# Fitting a nanobody to a helix and loop of a DUF4936 protein

A surface of alanine, valine, leucine and proline offers a partner few chemical handles, because its side chains carry no charge and form no hydrogen bonds. That was the problem posed by much of this site on a DUF4936 domain-containing protein from Burkholderiales, where a largely nonpolar helical patch adjoined a loop and a more polar strand.

All structures and outcomes described here came from computed predictions, not from measurements.

Target sequence: MPAMRELFIYYHLQSIHAAAAEALVIGFQAQLRQQYPPLIPRLLRRSDIGVDGRQTWMETYSTDPMREPRGVTAELEAAIAAQAAVLVPLLDGPRHTEVFSACVS

Starting nanobody (VHH) sequence: EVQLVESGGGLVQPGGSLTLSCAASGSVSGIIAMAWYRQAPGKKRELVAGIASNGNTAYMDSVKGRFTISRDNAKNSVYLQMNSLRAEDTAVYYCAAWEYRGRDDIRYWGQGTLVTVSS

A model of the two together, with the target as the first chain:
């Protein structure tokens, strides 16, 4: 079976921006799921907060293997980036995207 | 590489209005977002408003309802319409832009334009 592509996207932000950032991410993840029903988005954060109020968040994206066995295609990756662009000014540093393939299908 | 040039700053009375402009040049095709920040003396640079290439906007609470960010994609320019200006809006205003390059963002800054709100 082909290896499914998954996205892991991480970044940092100050706590003063966290509520606004969460609302934006929840909003565009909901829009992405409506547009791409097999998409499985998640939003996670590290449990610890840095001494200066800096948080680390991760968005993950995968697909239902029965509906989209290719995983997150390059086209879907671009759509996610376009939806997330409004988040970028709220971040402390870059939005890092990593693409992985499952080692075991 | 992206260059950003701000204009439109100046002295204005409280309650007045001002429009800031930021023109992007260079390798502009990869710009995904632009924003305005400001830095008052002795304070940290803070976000004012942002706009993505798809037109979505974000505003800090302190400027909602008074400031409007807009974009002209043909001119690779972003604008900040500032209304109902207050003394606390006095700051150097900086344009920022983000270029999407191979799954990372590169941020560029302009040199800033001074806005002074004073009687």

Residues are numbered sequentially along each chain, not by an antibody scheme. Each round made an edit to the working design, the best nanobody up to that point, and was judged against it.

## 1. A52I

The edit A52I enlarged a CDR2 alanine that rested against target A85 and V86. The modelled interface deteriorated sharply. No reliable binding arrangement emerged, which suggested that a branched side chain had too little room against the helix.

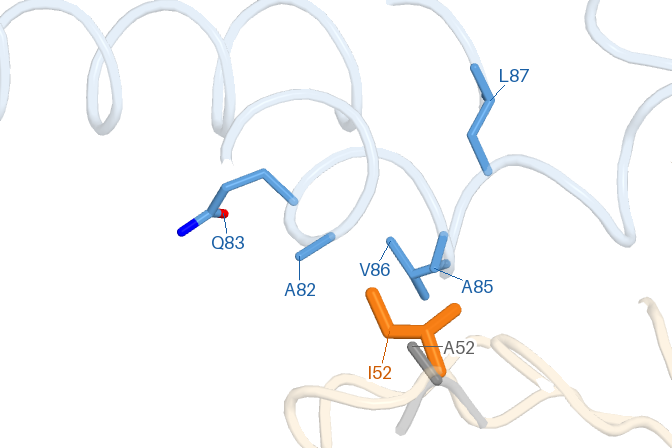
A52I laid onto the earlier design's pose, with the old side chain in gray, the new one in orange and target residues, including A85 and V86, in blue. Dashes in these pictures mark polar contacts in a single prediction; the description keeps to bonds found in a majority of the models.

## 2. T57Y

In CDR2, T57 only grazed target V86, and T57Y replaced it with an aromatic residue. The prediction was essentially unchanged, so threonine stayed. The tyrosine merely brushed target L24 and V86, apparently too peripheral to bury its ring.

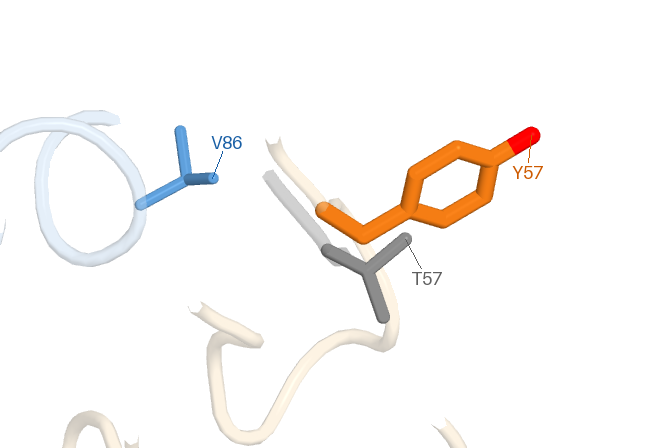
T57Y beside target V86.

## 3. W98V

The CDR3 tryptophan replaced in W98V lay against target V88 and P89. This variant was predicted to bind worse. Valine touched both residues and target A85, but the nanobody shifted. Its framework Y37 moved a hydrogen bond from the backbone of target P89 to that of V86, while its A35 and L47 lost contact with the proline. The broad indole had probably helped to set the seating of the whole binder.

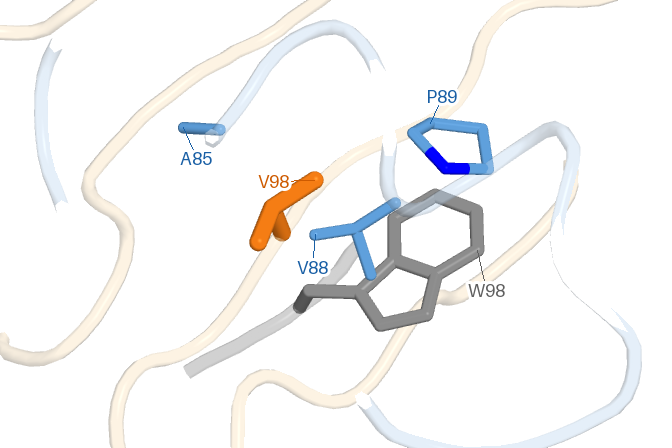
W98V with target A85, V88 and P89.

## 4. A52S

A52S added a hydroxyl to the CDR2 alanine facing target A85 and V86. It came out behind in the prediction. Serine kept the same neighbors, so the likely cost was a polar group drawn out of water onto a nonpolar surface.

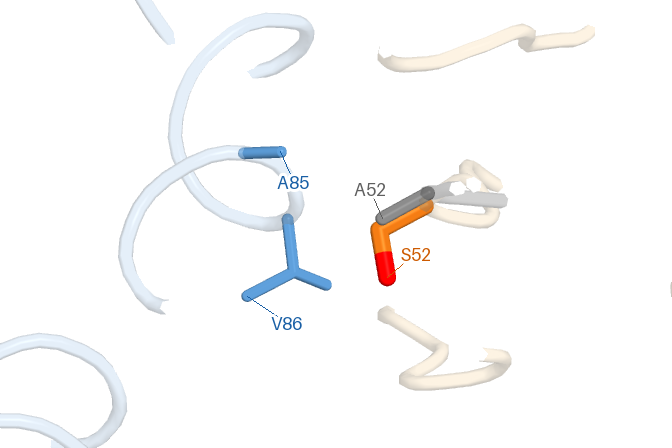
A52S against target A85 and V86.

## 5. G50A

G50A placed a methyl group on a CDR2 glycine that had scant contact with target P89. The modelled interface held about level, and glycine was retained. The new alanine met P89 and binder A58 reached target L24, while binder R103 lost contacts, including a salt bridge to target E77. Gains and losses may have cancelled.

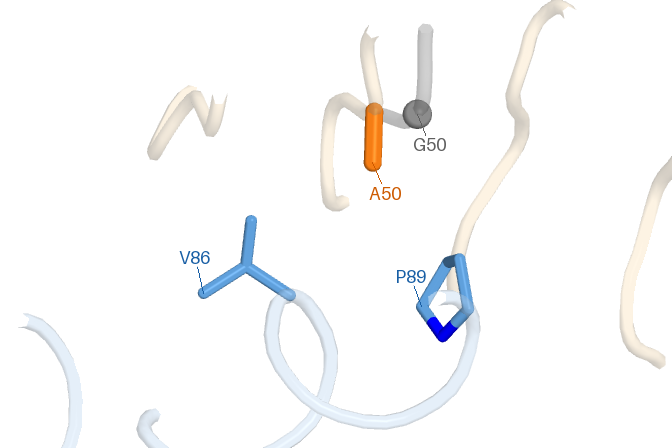
G50A near target V86 and P89.

## 6. R103F

R103F removed a CDR3 arginine that paired with target E77 and leaned on target T97 and V99, although it also lay near the like charge of target R5. The edit was computed to be unfavorable. Phenylalanine settled against target H96 and made a hydrogen bond between its backbone and that of T97. A flexible, charged residue may have suited this polar edge better than a ring.

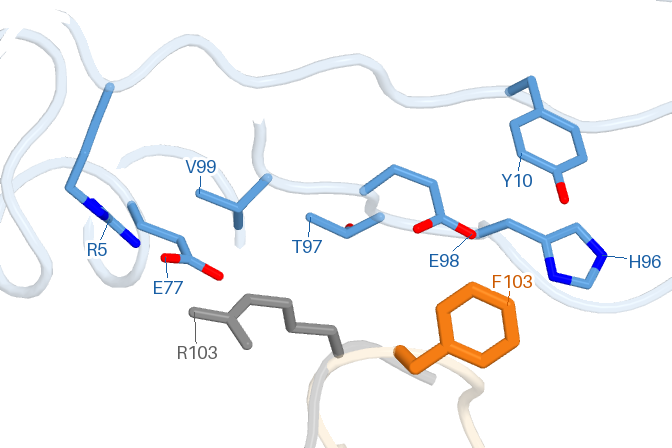
R103F among target residues including R5, E77, H96, T97 and V99.

## 7. A35V

A35 in CDR1 sat against the ring of target P89, and A35V gave it a branched side chain. The edit was predicted to destabilize the complex severely. The nanobody could no longer be placed with confidence, plausibly because valine took up space that the proline needed.

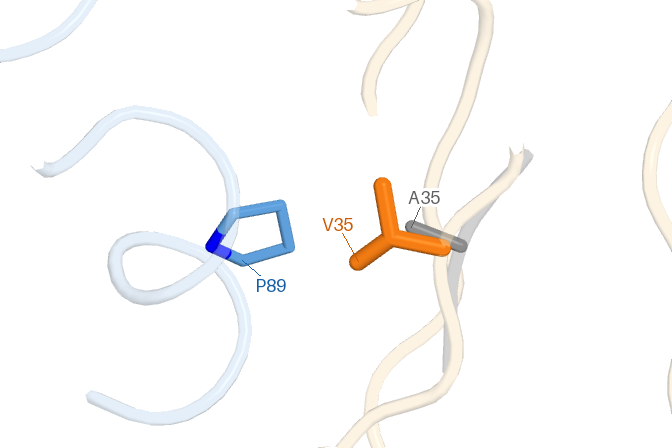
A35V laid onto the earlier design's pose, with target P89.

## 8. G50V

G50V put valine at the CDR2 glycine that skimmed target P89. The variant came out far behind in the prediction, without a dependable pose. Since alanine had been tolerated, the available space seemed to end at about a methyl group.

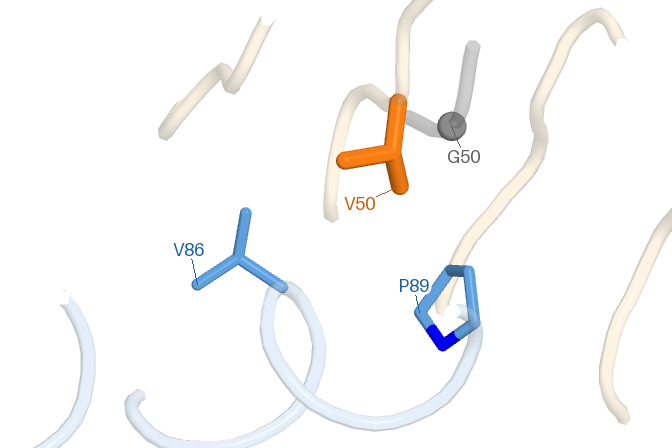
G50V with target V86 and P89.

## 9. A35T

A35T exchanged the CDR1 alanine on target P89 for threonine, which resembles valine in shape but carries a hydroxyl. Predicted binding was much worse, and no convincing complex formed. The shared result for valine and threonine pointed to bulk or branching more than to polarity.

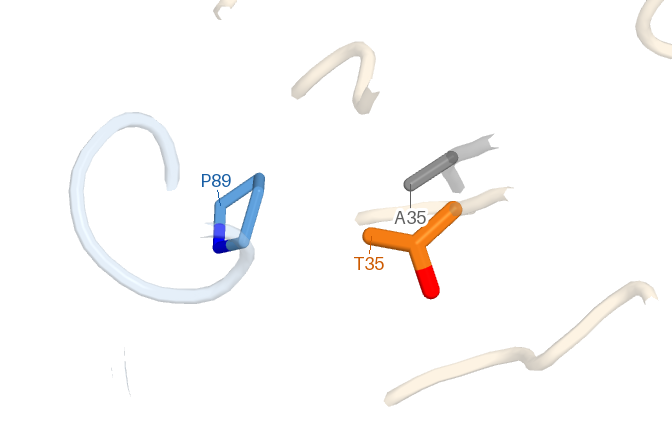
A35T next to target P89.

## 10. A33V

A33V enlarged a CDR1 alanine that made only glancing contact with target A85. The modelled interface improved, and the edit entered the working design. Valine lay against target A85, V88 and P89, probably filling spare room along the helix. Binder R103 meanwhile lost its contacts with target E77 and T97 and its closeness to target R5, so that particular salt bridge appeared dispensable.

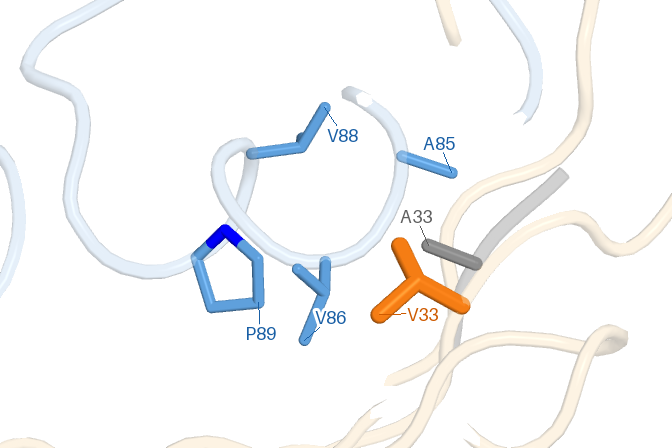
A33V facing target A85, V86, V88 and P89.

## 11. G50M

In the working design, G50 of CDR2 now lightly touched target V86. G50M introduced a long, flexible side chain there. It was computed to be strongly unfavorable and yielded no trustworthy pose. Flexibility apparently could not make up for the added volume.

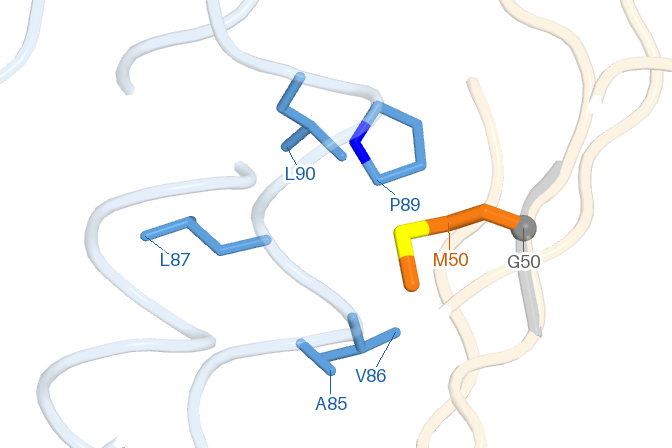
G50M laid onto the earlier design's pose, near target residues including V86, P89 and L90.

## 12. V33I

V33I added one carbon to the CDR1 valine resting on target A85, V88 and P89. The modelled interface deteriorated greatly, and valine stayed. With no reliable pose there were no new contacts to interpret, but valine may already have used all the room available.

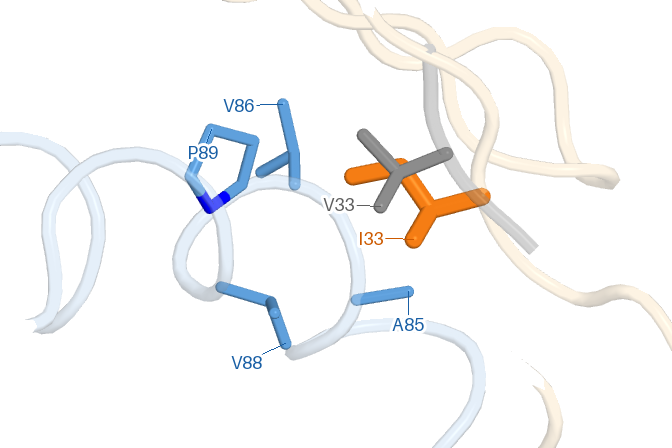
V33I with target A85, V86, V88 and P89.

## 13. G50Y

G50Y set an aromatic ring at the CDR2 glycine bordering target V86. The variant was predicted to bind far worse, and its placement was uncertain. Branched, flexible and aromatic side chains had all fared alike here, consistent with a limit on size.

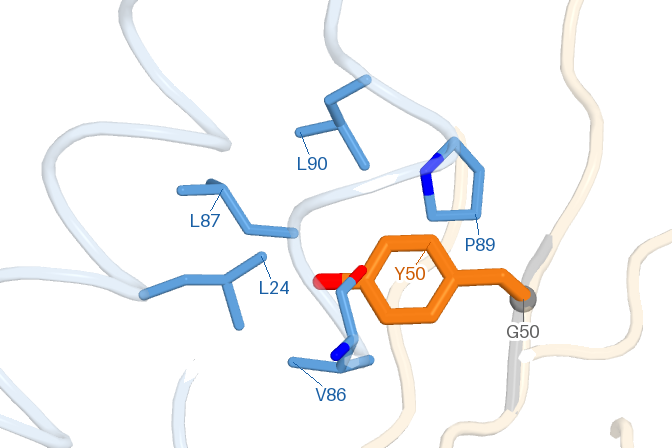
G50Y laid onto the earlier design's pose, among target residues including L24, V86, P89 and L90.

## 14. A58R

A58 of CDR2 rested on target L24, and A58R made it long and positively charged. The edit was predicted to destabilize the complex greatly. Arginine lay against target L90 instead, and the nanobody shifted, with its Y100 and R103 gaining hydrogen bonds to target E77 and the T97 backbone, respectively. These presumably could not repay the cost of bringing a charge among leucines.

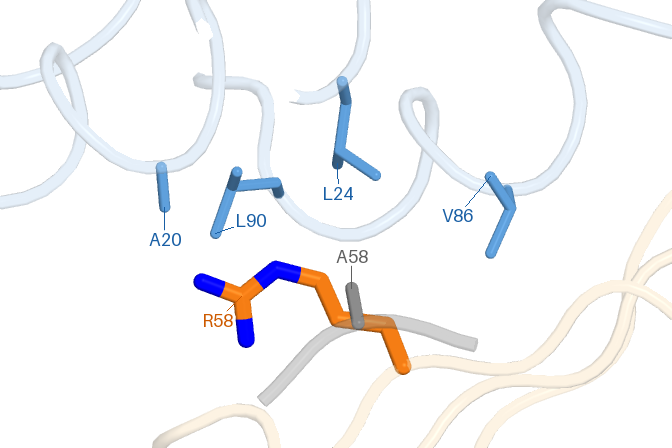
A58R with target A20, L24, V86 and L90.

## 15. A58L

A58L gave the same CDR2 alanine on target L24 a larger hydrocarbon side chain. It came out ahead in the prediction and joined A33V in the working design. Leucine kept L24 and also reached target V86, P89 and L90, although binder V33 lost contact with target A85. The contrast with arginine suggested that extra bulk helped here when it matched the nonpolar surroundings.

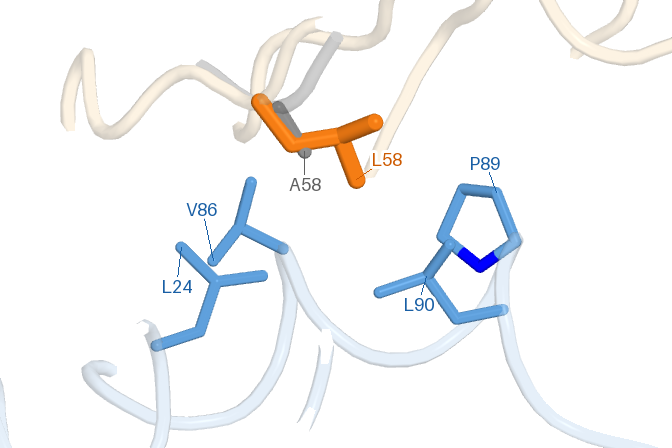
A58L with target L24, V86, P89 and L90.

## 16. V33A

V33A returned the CDR1 valine, now against target V88 and P89, to alanine. Predicted binding hardly changed, and valine was kept. Alanine only brushed target A85. Binder I32 and M60 gained contacts with target A85 and L90, respectively, while binder N56 lost a hydrogen bond to target Q83 and binder L58 lost some packing. The earlier advantage of valine thus seemed to depend on context, fading once L58 was present.

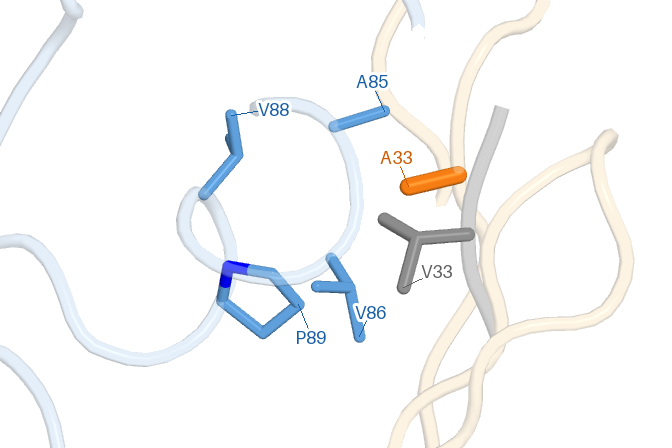
V33A near target A85, V86, V88 and P89.

## 17. T57I

T57I made a nonpolar residue of the CDR2 threonine at the fringe of target L24 and V86. The edit was computed to be roughly neutral and was not carried forward. Isoleucine remained just as marginal, and binder L58 lost contact with target P89. As with tyrosine, the side chain seemed poorly placed to contribute.

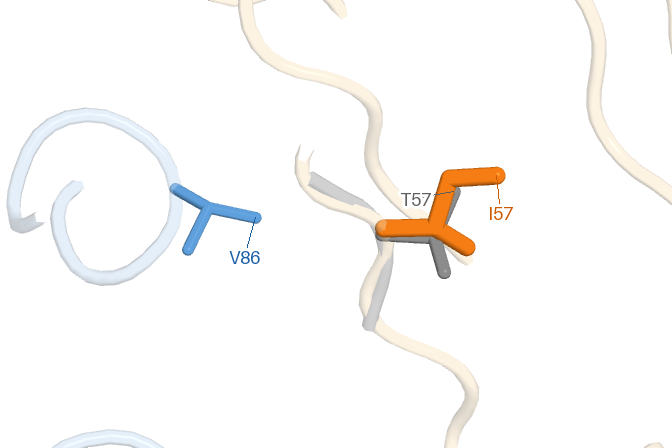
T57I beside target V86.

## 18. D105L

D105 in CDR3 scarcely reached target V88, and D105L exchanged its carboxylate for a hydrocarbon branch. The edit was predicted to stabilize the complex and was kept. Leucine nestled against target V88, G93 and P94. Binder Y100 gained contact with P94 and a hydrogen bond to the backbone of target R95, while binder I32 met target A85. Replacing the charge probably let CDR3 close over the nonpolar part of this loop.

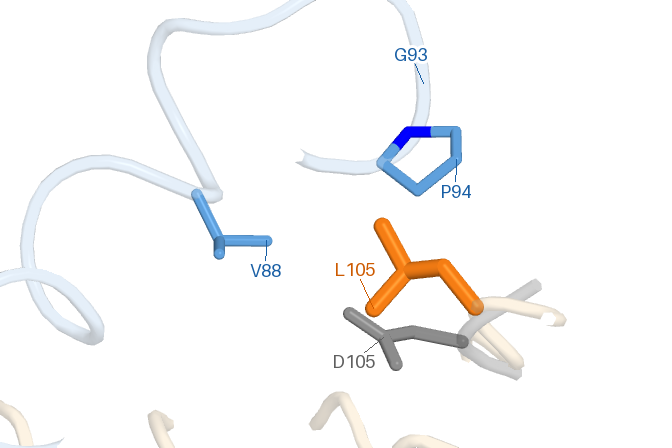
D105L with target V88, G93 and P94.

## The resulting design

The best design overall carried A33V/A58L/D105L. It came out far ahead of the start in the prediction, and its interface was modelled with confidence.

Final nanobody sequence: EVQLVESGGGLVQPGGSLTLSCAASGSVSGIIVMAWYRQAPGKKRELVAGIASNGNTLYMDSVKGRFTISRDNAKNSVYLQMNSLRAEDTAVYYCAAWEYRGRDLIRYWGQGTLVTVSS

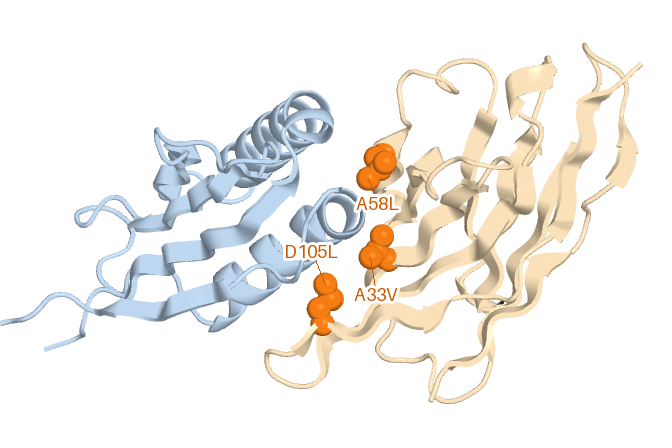
The whole final complex, with the target in pale blue, the nanobody in pale orange and the side chains changed by A33V/A58L/D105L as orange spheres.

## What this target asked of a binder

The predictions favored a close nonpolar fit around target P89 and its neighbors A85, V86, V88 and L90. Binder V33, A35, L47, L58 and W98 surrounded the proline, and binder Y37 hydrogen-bonded to its backbone. Tryptophan was preferred to valine at binder position 98. Leucines at binder positions 58 and 105 extended the nonpolar contact, the first spanning target L24 and the V86 to L90 stretch, the second reaching target G93 and P94.

Polar residues completed the modelled interface. Binder N54, N56, Y100 and R103 hydrogen-bonded to the target backbone at A82, Q83, R95 and T97, respectively. R103, preferred to phenylalanine, also ended in a salt bridge with target E98. Binder position 57 was indifferent to the residues tried.

Close to the helix, the predictions favored small binder side chains: alanine at 35 and 52, glycine or alanine at 50, and valine or alanine at 33. They disfavored every larger residue tried at those positions, even serine at 52, as well as arginine at 58. Added hydrocarbon was computed to help only where there appeared to be both room for it and a nonpolar surface within reach.